# Designing a minibinder against a Bacteroidota VOC family protein

Target, a VOC family protein from Bacteroidota: MQTNSNKNNTTRFAPMLYLKNVADGIEFYKEAFNAKEIRRFSNDDGSVHVAEMTIENAMFHIHEEGSTTSKLSPATLGGTTTVLGIFVEDPDALMSKAIAAGATEISPMQDFDYGYRQGDIKDPFGHNWTFQKSI

Starting binder, 63 residues: SIKLTLDNIEEIDPELQAVADAINEDGEVDAIYRILKEAIASTSDAEADLRQQLEEILFLLQS

Computed backbone of the complex, before any changes:
Amino acid sequence: MQTNSNKNNTTRFAPMLYLKNVADGIEFYKEAFNAKEIRRFSNDDGSVHVAEMTIENAMFHIHEEGSTTSKLSPATLGGTTTVLGIFVEDPDALMSKAIAAGATEISPMQDFDYGYRQGDIKDPFGHNWTFQKSI
Amino acid sequence: SIKLTLDNIEEIDPELQAVADAINEDGEVDAIYRILKEAIASTSDAEADLRQQLEEILFLLQS
């Protein structure tokens, strides 16, 4: 019997989001995105160094700021260069939850002629998200 | 030192918990790295889920 190992190397993307306060991030993403915290590493002072989060089966990480530019939060940089697109079954509901939890609407949820329904938010930490589905 | 917490894992694999306990007993990053690499190397193909979780923890440590 062949073992149930993952013989195919399935490429995955797991963004690393830098935040000034990871513990606040964990609580926001749980409330806003229905995210789950899988594990964390904590510093001796009780602050959170890094956490692994999932939204259903999609993984992302949130990390305290580092010393190099690529490891600084949007709050420290004054912006960000990425938008995190998340494909979900019900992007309308998820976007509404995110706004209710404190995110800022950047673009309303709407249908686009290139075949997607999309809405954009900025989370309280300055990271940009697009909630979307194929139509 | 640094501490690993396994959260939202309703049924923790005893082998994963044993690795977490060993990590938290030491707390030094270099020792934690070695513990994780040895644990990953010891997994069989039948333990693909355990190996993946250990690899994610190793990634998290190095992040």

The site is mostly β-sheet. Target strands supply residues K36 to S42, along with M16, Y18, H49 to E52, M59, H61 and H63, while loops add R12, N43, D44 and K71. The binder's first strand and flanking loops run alongside target I38 to S42, and its third helix lies across the sheet.

All structures and outcomes here are model predictions, and none is an experimental measurement. Each trial mutates the best design so far, called the reference, and is compared with it. Mutations always refer to the binder.

## Trial 1: N8D and I57D

With N8D and I57D, predicted affinity decreases sharply. In the reference, loop residue N8 rests against target K36, and I57 in the third helix packs against target R39 and F41. The variant has no reliable binding pose. Pressing a carboxylate against an aromatic ring is a plausible cost, although the two mutations cannot be judged separately.

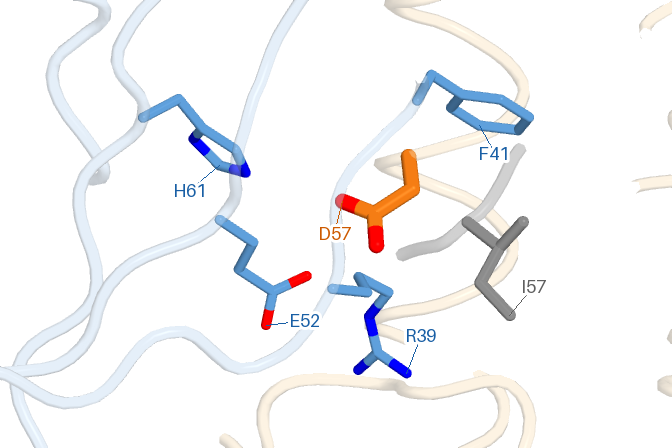
I57D near target R39, F41, E52 and H61, overlaid on the reference pose, with the old side chain gray, the new one orange and target residues blue. The close-ups each come from a single predicted structure, whose polar contacts are dashed; a bond that most other predictions lack is treated as absent in the text.

## Trial 2: L4K and E56H

L4K with E56H makes a much poorer predicted binder. Strand residue L4 normally touches target F41. Helix residue E56 forms a salt bridge with target R12 and lies against target M59, close to the like charge of target E52. The variant cannot be placed with confidence, and either the lost hydrophobic contact or the lost negative charge could be responsible.

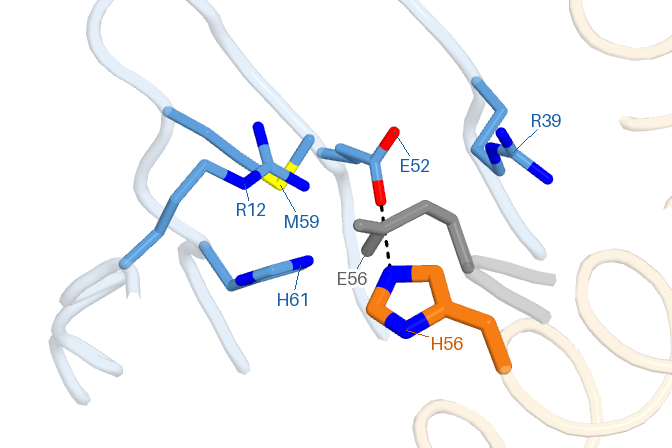
E56H with target R12, R39, E52, M59 and H61.

## Trial 3: E56F

E56F alone causes a large decrease in predicted affinity. Phenylalanine might seem a suitable neighbor for target M59, but it is bulky and cannot replace the salt bridge to target R12. No dependable pose emerges. We can infer that an acid suits this position, despite the nearby target E52.

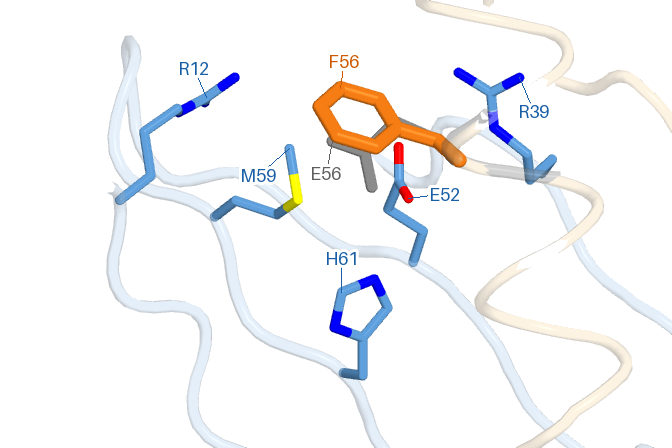
E56F with target R12, R39, E52, M59 and H61.

## Trial 4: L4Q and L61I

Predicted affinity falls steeply for L4Q with L61I. Both original leucines contact target F41, one from the strand and one from the third helix. Glutamine adds polarity, while isoleucine stays hydrophobic but branches closer to the backbone. Either could disturb the packing, and the variant's position is too uncertain to say which.

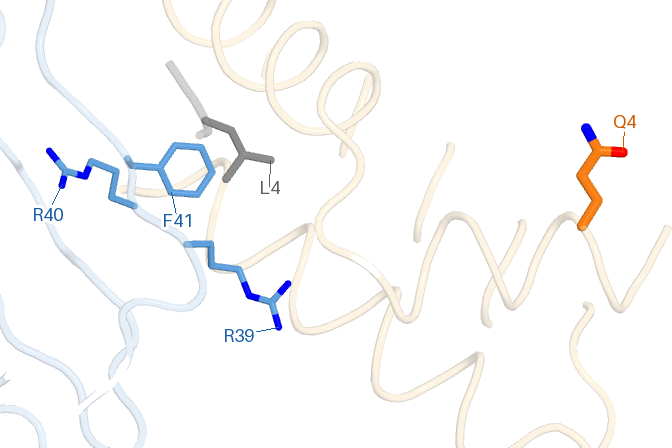
L4Q overlaid on the reference pose, near target R39, R40 and F41.

## Trial 5: K3N

K3N is a poorer predicted binder. Both lysine and asparagine pair with target S42 through a backbone hydrogen bond, so the contacts do not explain the decrease. Asparagine's lower preference for β-strands may contribute, as may the loss of positive charge in the vicinity of target D44.

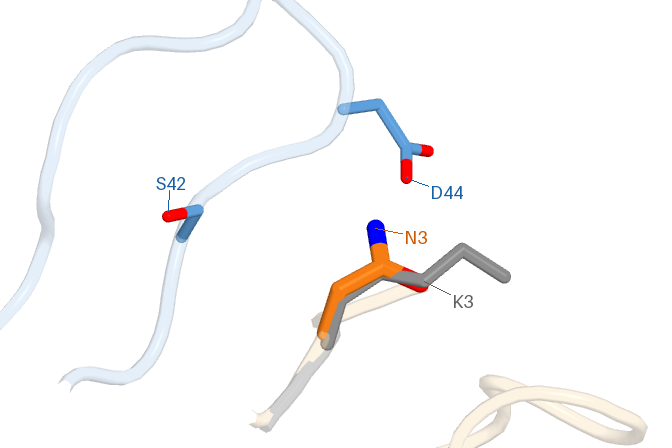
K3N beside target S42 and D44.

## Trial 6: L4A and F59L

Combining L4A and F59L greatly decreases predicted affinity. In the reference, L4 meets target F41, and helix residue F59 lies against target M16 and H61. The replacements are nonpolar but smaller, and the complex has no trustworthy pose. Lost packing surface is a reasonable explanation, at either position or both.

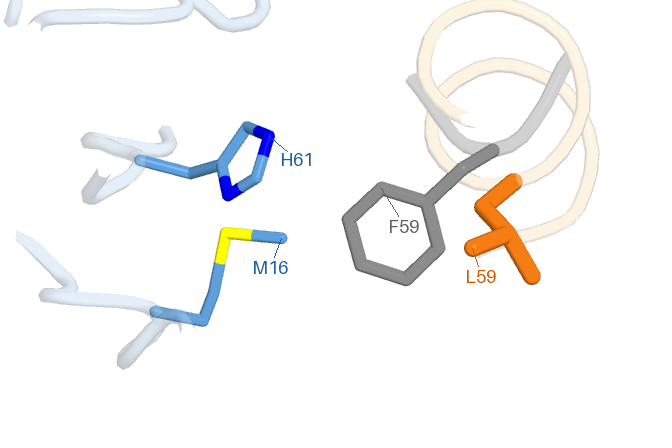
F59L overlaid on the reference pose, near target M16 and H61.

## Trial 7: L4K

On its own, L4K gives a far poorer predicted binder. A flexible, charged side chain replaces the leucine against target F41, and no convincing pose remains. This suggests that position 4 needs hydrophobic packing. It also shows that L4K is enough to account for trial 2, which therefore tells us little about E56H.

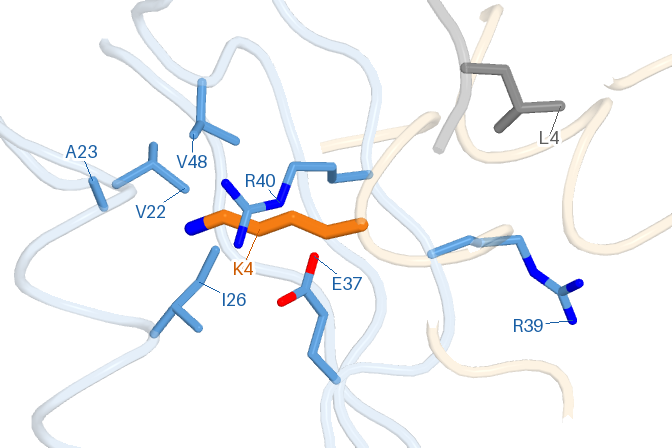
L4K overlaid on the reference pose, with target residues including E37, R39, R40 and V48.

## Trial 8: L60M and L61D

The pair L60M and L61D decreases predicted affinity by a wide margin. Binder L60 sits in the middle of the helix interface, among target R39, F41, V50, E52 and H61, while binder L61 touches target F41. The variant's placement is unresolved. Methionine may fit the central space less well, and aspartate brings charge to a nonpolar contact, but neither effect is isolated.

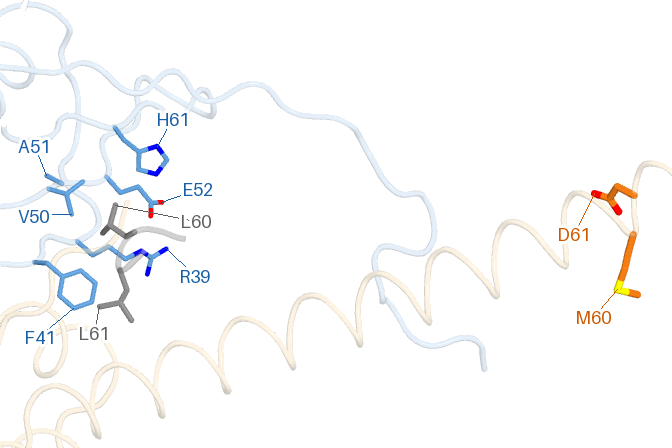
L60M and L61D with target R39, F41, V50, E52 and H61.

## Trial 9: T5D and R51T

Predicted affinity decreases with T5D and R51T. Like threonine, D5 packs against target R40 and pairs with its backbone, but it gains no salt bridge. Helix position 51 has no lasting target contact before or after. Binder N8 gains a hydrogen bond to target E37, while D7 moves away from that acid and loses its backbone bond to target I38. Weaker strand pairing may be the cost, though an effect of R51T on the fold is also possible.

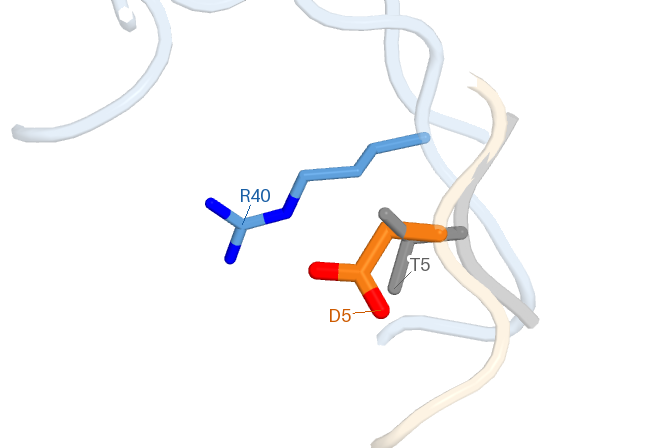
T5D beside target R40.

## Trial 10: D7L and L61M

D7L with L61M leaves predicted affinity essentially unchanged, so neither is kept. Leucine at loop position 7 removes a like-charge pairing with target E37, retains the backbone bond to target I38 and adds packing against target R40. Binder M61 still touches target F41. Elsewhere, binder Q53 gains a hydrogen bond to target R39, and T5 loses its packing on target R40. These changes may be minor, or they may cancel.

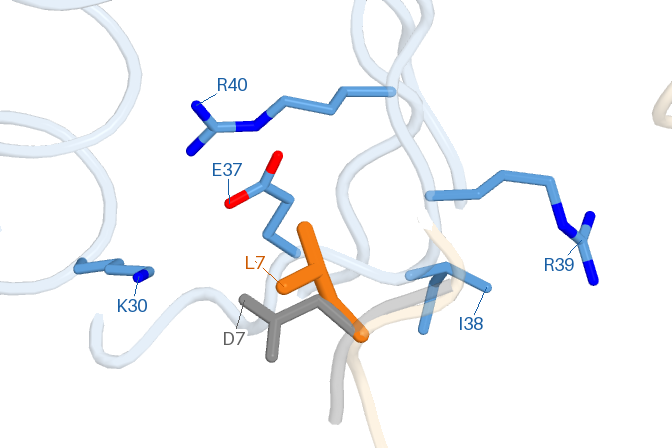
D7L with target K30, E37, I38, R39 and R40.

## Trial 11: L4P

L4P produces a much poorer predicted binder, with no well-defined pose. Proline cannot reach as far as leucine toward target F41. It also lacks a backbone NH and fits poorly within a strand. Since lysine is similarly damaging here, the shared cause is probably the loss of leucine's packing, with strand distortion a possible extra cost.

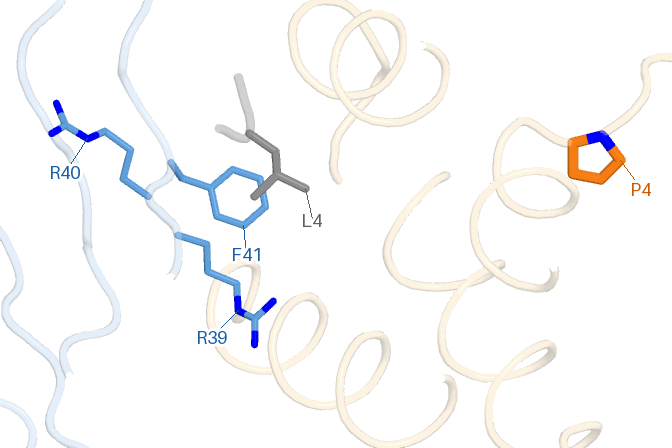
L4P overlaid on the reference pose, near target R39, R40 and F41.

## Trial 12: L60F and L61V

A large drop in predicted affinity follows L60F with L61V. Both positions remain hydrophobic, yet the variant cannot be docked reliably. Phenylalanine may crowd the space that L60 fills between target F41, V50 and H61, and valine may fall short of target F41. Whichever matters more, hydrophobicity alone appears insufficient at this end of the helix.

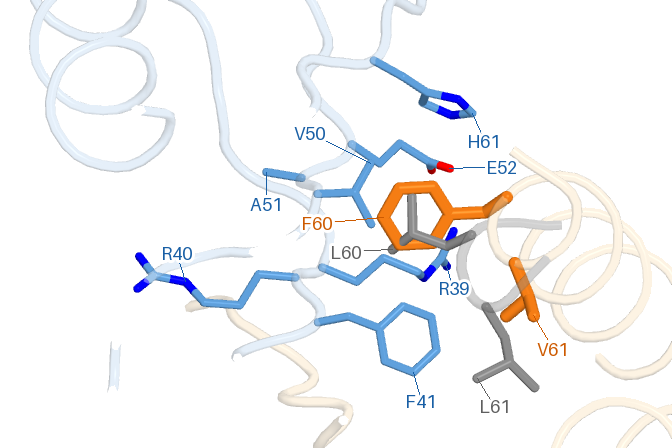
L60F and L61V with target R39, F41, V50, E52 and H61.

## Trial 13: L4D and I9W

L4D together with I9W decreases predicted affinity severely. Aspartate replaces the leucine against target F41, and tryptophan enlarges a loop residue that only grazes target I38 and R39. The pose is again uncertain. The other results at position 4 make L4D the likely cause, leaving the effect of I9W unknown.

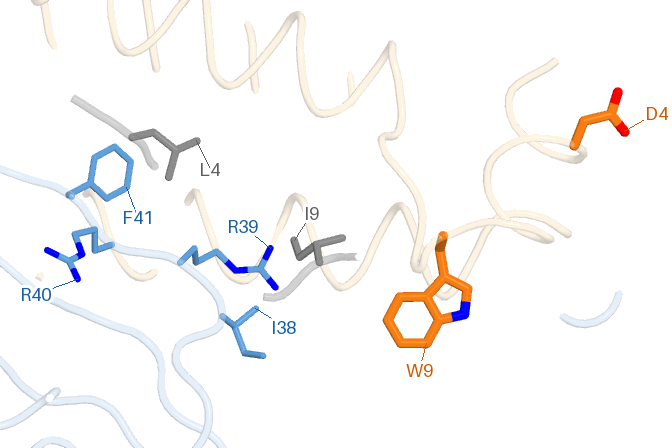
L4D and I9W overlaid on the reference pose, near target I38, R39, R40 and F41.

## Trial 14: I9V

I9V increases predicted affinity and becomes the reference. Valine gives up isoleucine's marginal contact with target I38 and R39, while binder D7 now packs against target I38. The benefit seems indirect: a smaller side chain may let the loop settle against the target strand.

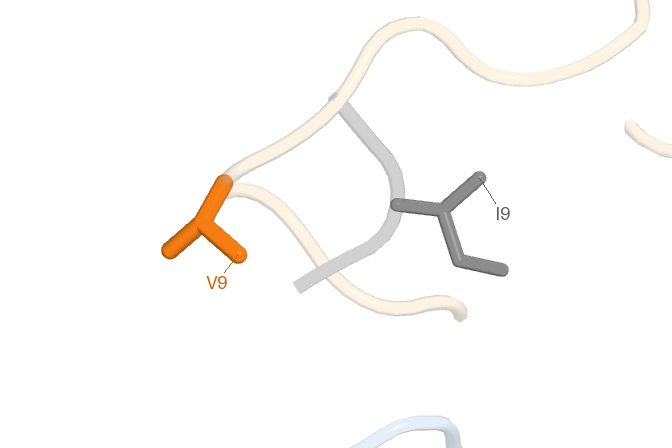
I9V, with the old binder overlaid on the new pose and no target residue close enough to draw.

## Trial 15: I2Y and Q53N

I2Y with Q53N makes a far better predicted binder, and both are carried forward. Loop residue I2 packs against target F41 and H49 in the reference, whereas Y2 only brushes H49. In the third helix, N53 forms a hydrogen bond to target R39, which the longer glutamine scarcely reaches.

The pose also shifts. Binder T5 replaces K3 as the backbone partner of target S42, L4 gains packing against target N43 and H49, and S1 loses its bonds to target D44. The new hydrogen bond and the rearranged strand may both help, but neither mutation can be credited alone.

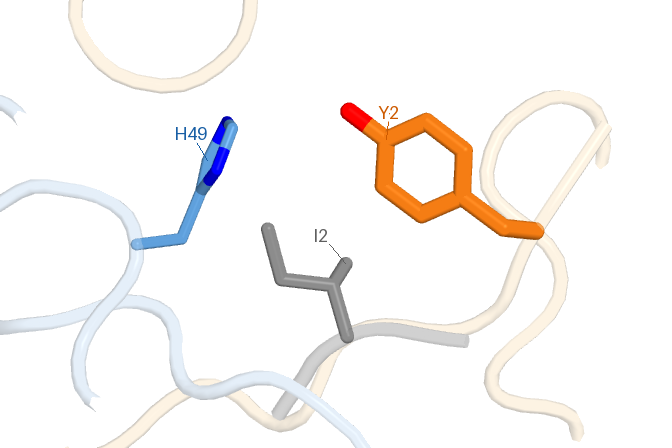
I2Y near target H49, with the old binder overlaid on the new pose.

## Trial 16: V9A and E56D

Predicted affinity increases with V9A and E56D, and this variant becomes the reference. In the preceding pose, V9 touches target E37 and pairs with the backbone of target I38; alanine makes no steady contact. Like E56, D56 forms salt bridges with target R12 and R39 while remaining near target E52.

The binder moves again. Y2 packs against target F41 and H49, and S1 regains a hydrogen bond to target D44, while L4 leaves target N43 and H49 and T5 leaves target S42. Preserving the charge at 56 plausibly explains why aspartate is tolerated, but the source of the gain is unclear.

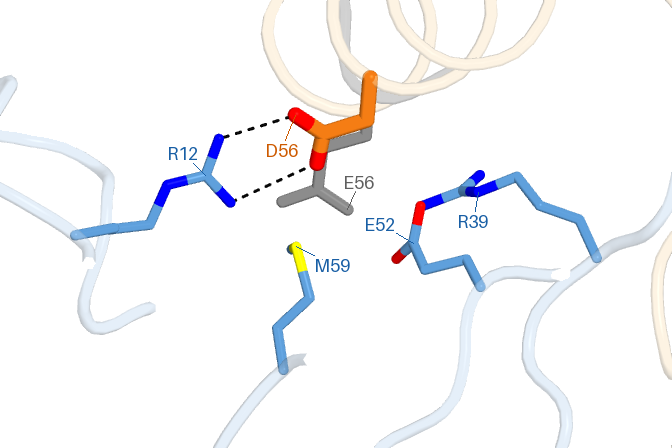
E56D with target R12, R39, E52 and M59.

## Trial 17: S1G and D7P

With S1G and D7P, predicted affinity holds about steady, and the reference stays. Glycine uses its backbone to bond to target D44, replacing serine's hydrogen bond. Proline keeps the packing against target E37 and I38 but, lacking an NH, loses the backbone bond to I38. Removing an acid near target E37 may offset that loss.

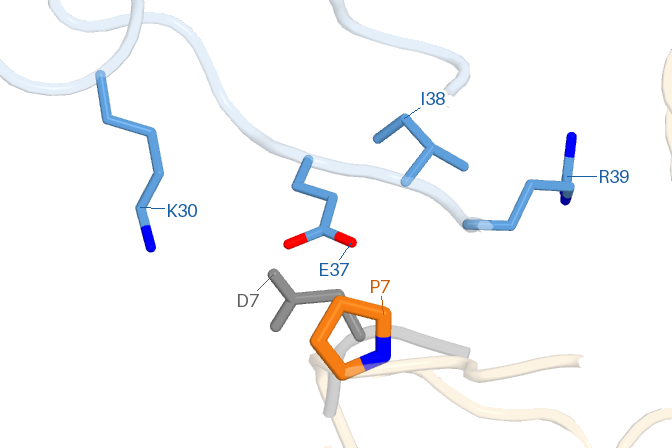
D7P with target K30, E37, I38 and R39.

## Trial 18: Y2R

Y2R is neither a better nor a poorer predicted binder, and is not kept. Tyrosine packs against target F41 and H49 and hydrogen-bonds to H49. Arginine instead forms hydrogen bonds to target N43 and H49 and a salt bridge with target E64.

The strand shifts so that T5 pairs with target S42 rather than R40, L4 touches target H49 and L6 touches target F41. Binder S1 and K3 lose their bonds to target D44 and S42. The two arrangements appear to offer comparable benefits.

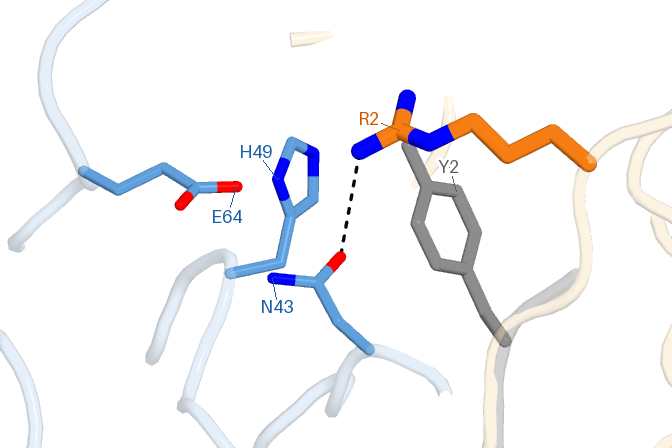
Y2R near target N43, H49 and E64, with the old binder overlaid on the new pose.

## The resulting design

The best design comes from trial 16 and differs from the start by I2Y, I9A, Q53N and E56D. Its predicted affinity is far higher, and its interface is modelled with confidence.

Final sequence: SYKLTLDNAEEIDPELQAVADAINEDGEVDAIYRILKEAIASTSDAEADLRQNLEDILFLLQS

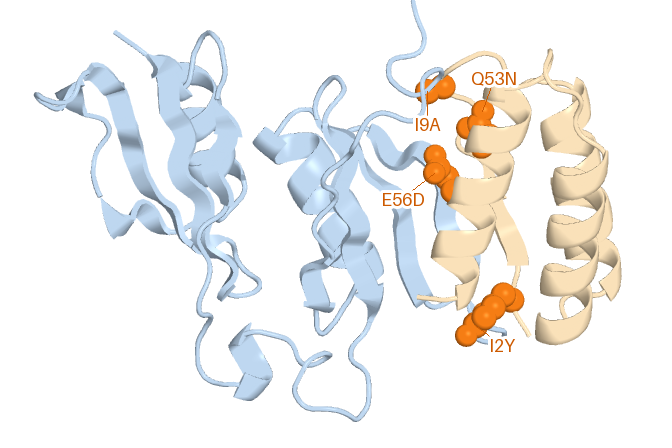
The final complex, with the target pale blue, the binder pale orange and side chains that differ from the start as orange spheres.

## What this target wants from a binder

The predictions favor hydrophobic side chains around target F41, supplied here by binder Y2, L4, I32, I57, L60 and L61. The clearest case is leucine at 4, where lysine and proline are each very costly. Binder L60 fills the center of the site, and F59 covers target M16 and H61. Evidence for 57 and 59 to 61 comes only from paired mutations, which argue for preserving shape and avoiding acids, although methionine appears tolerable at 61.

Beside this patch, the predictions favor an acid at binder position 56 to meet target R12 and R39, and disfavor phenylalanine there. Asparagine at 53 offers a further hydrogen bond to target R39.

Along the target strand, the favored design pairs the backbones of binder K3, T5 and D7 with target S42, R40 and I38. Asparagine at 3 is best avoided, and possibly aspartate at 5. A small residue suits position 9. Positions 1 and 7 seem more permissive, and position 2 accepts either tyrosine or arginine reaching toward target H49.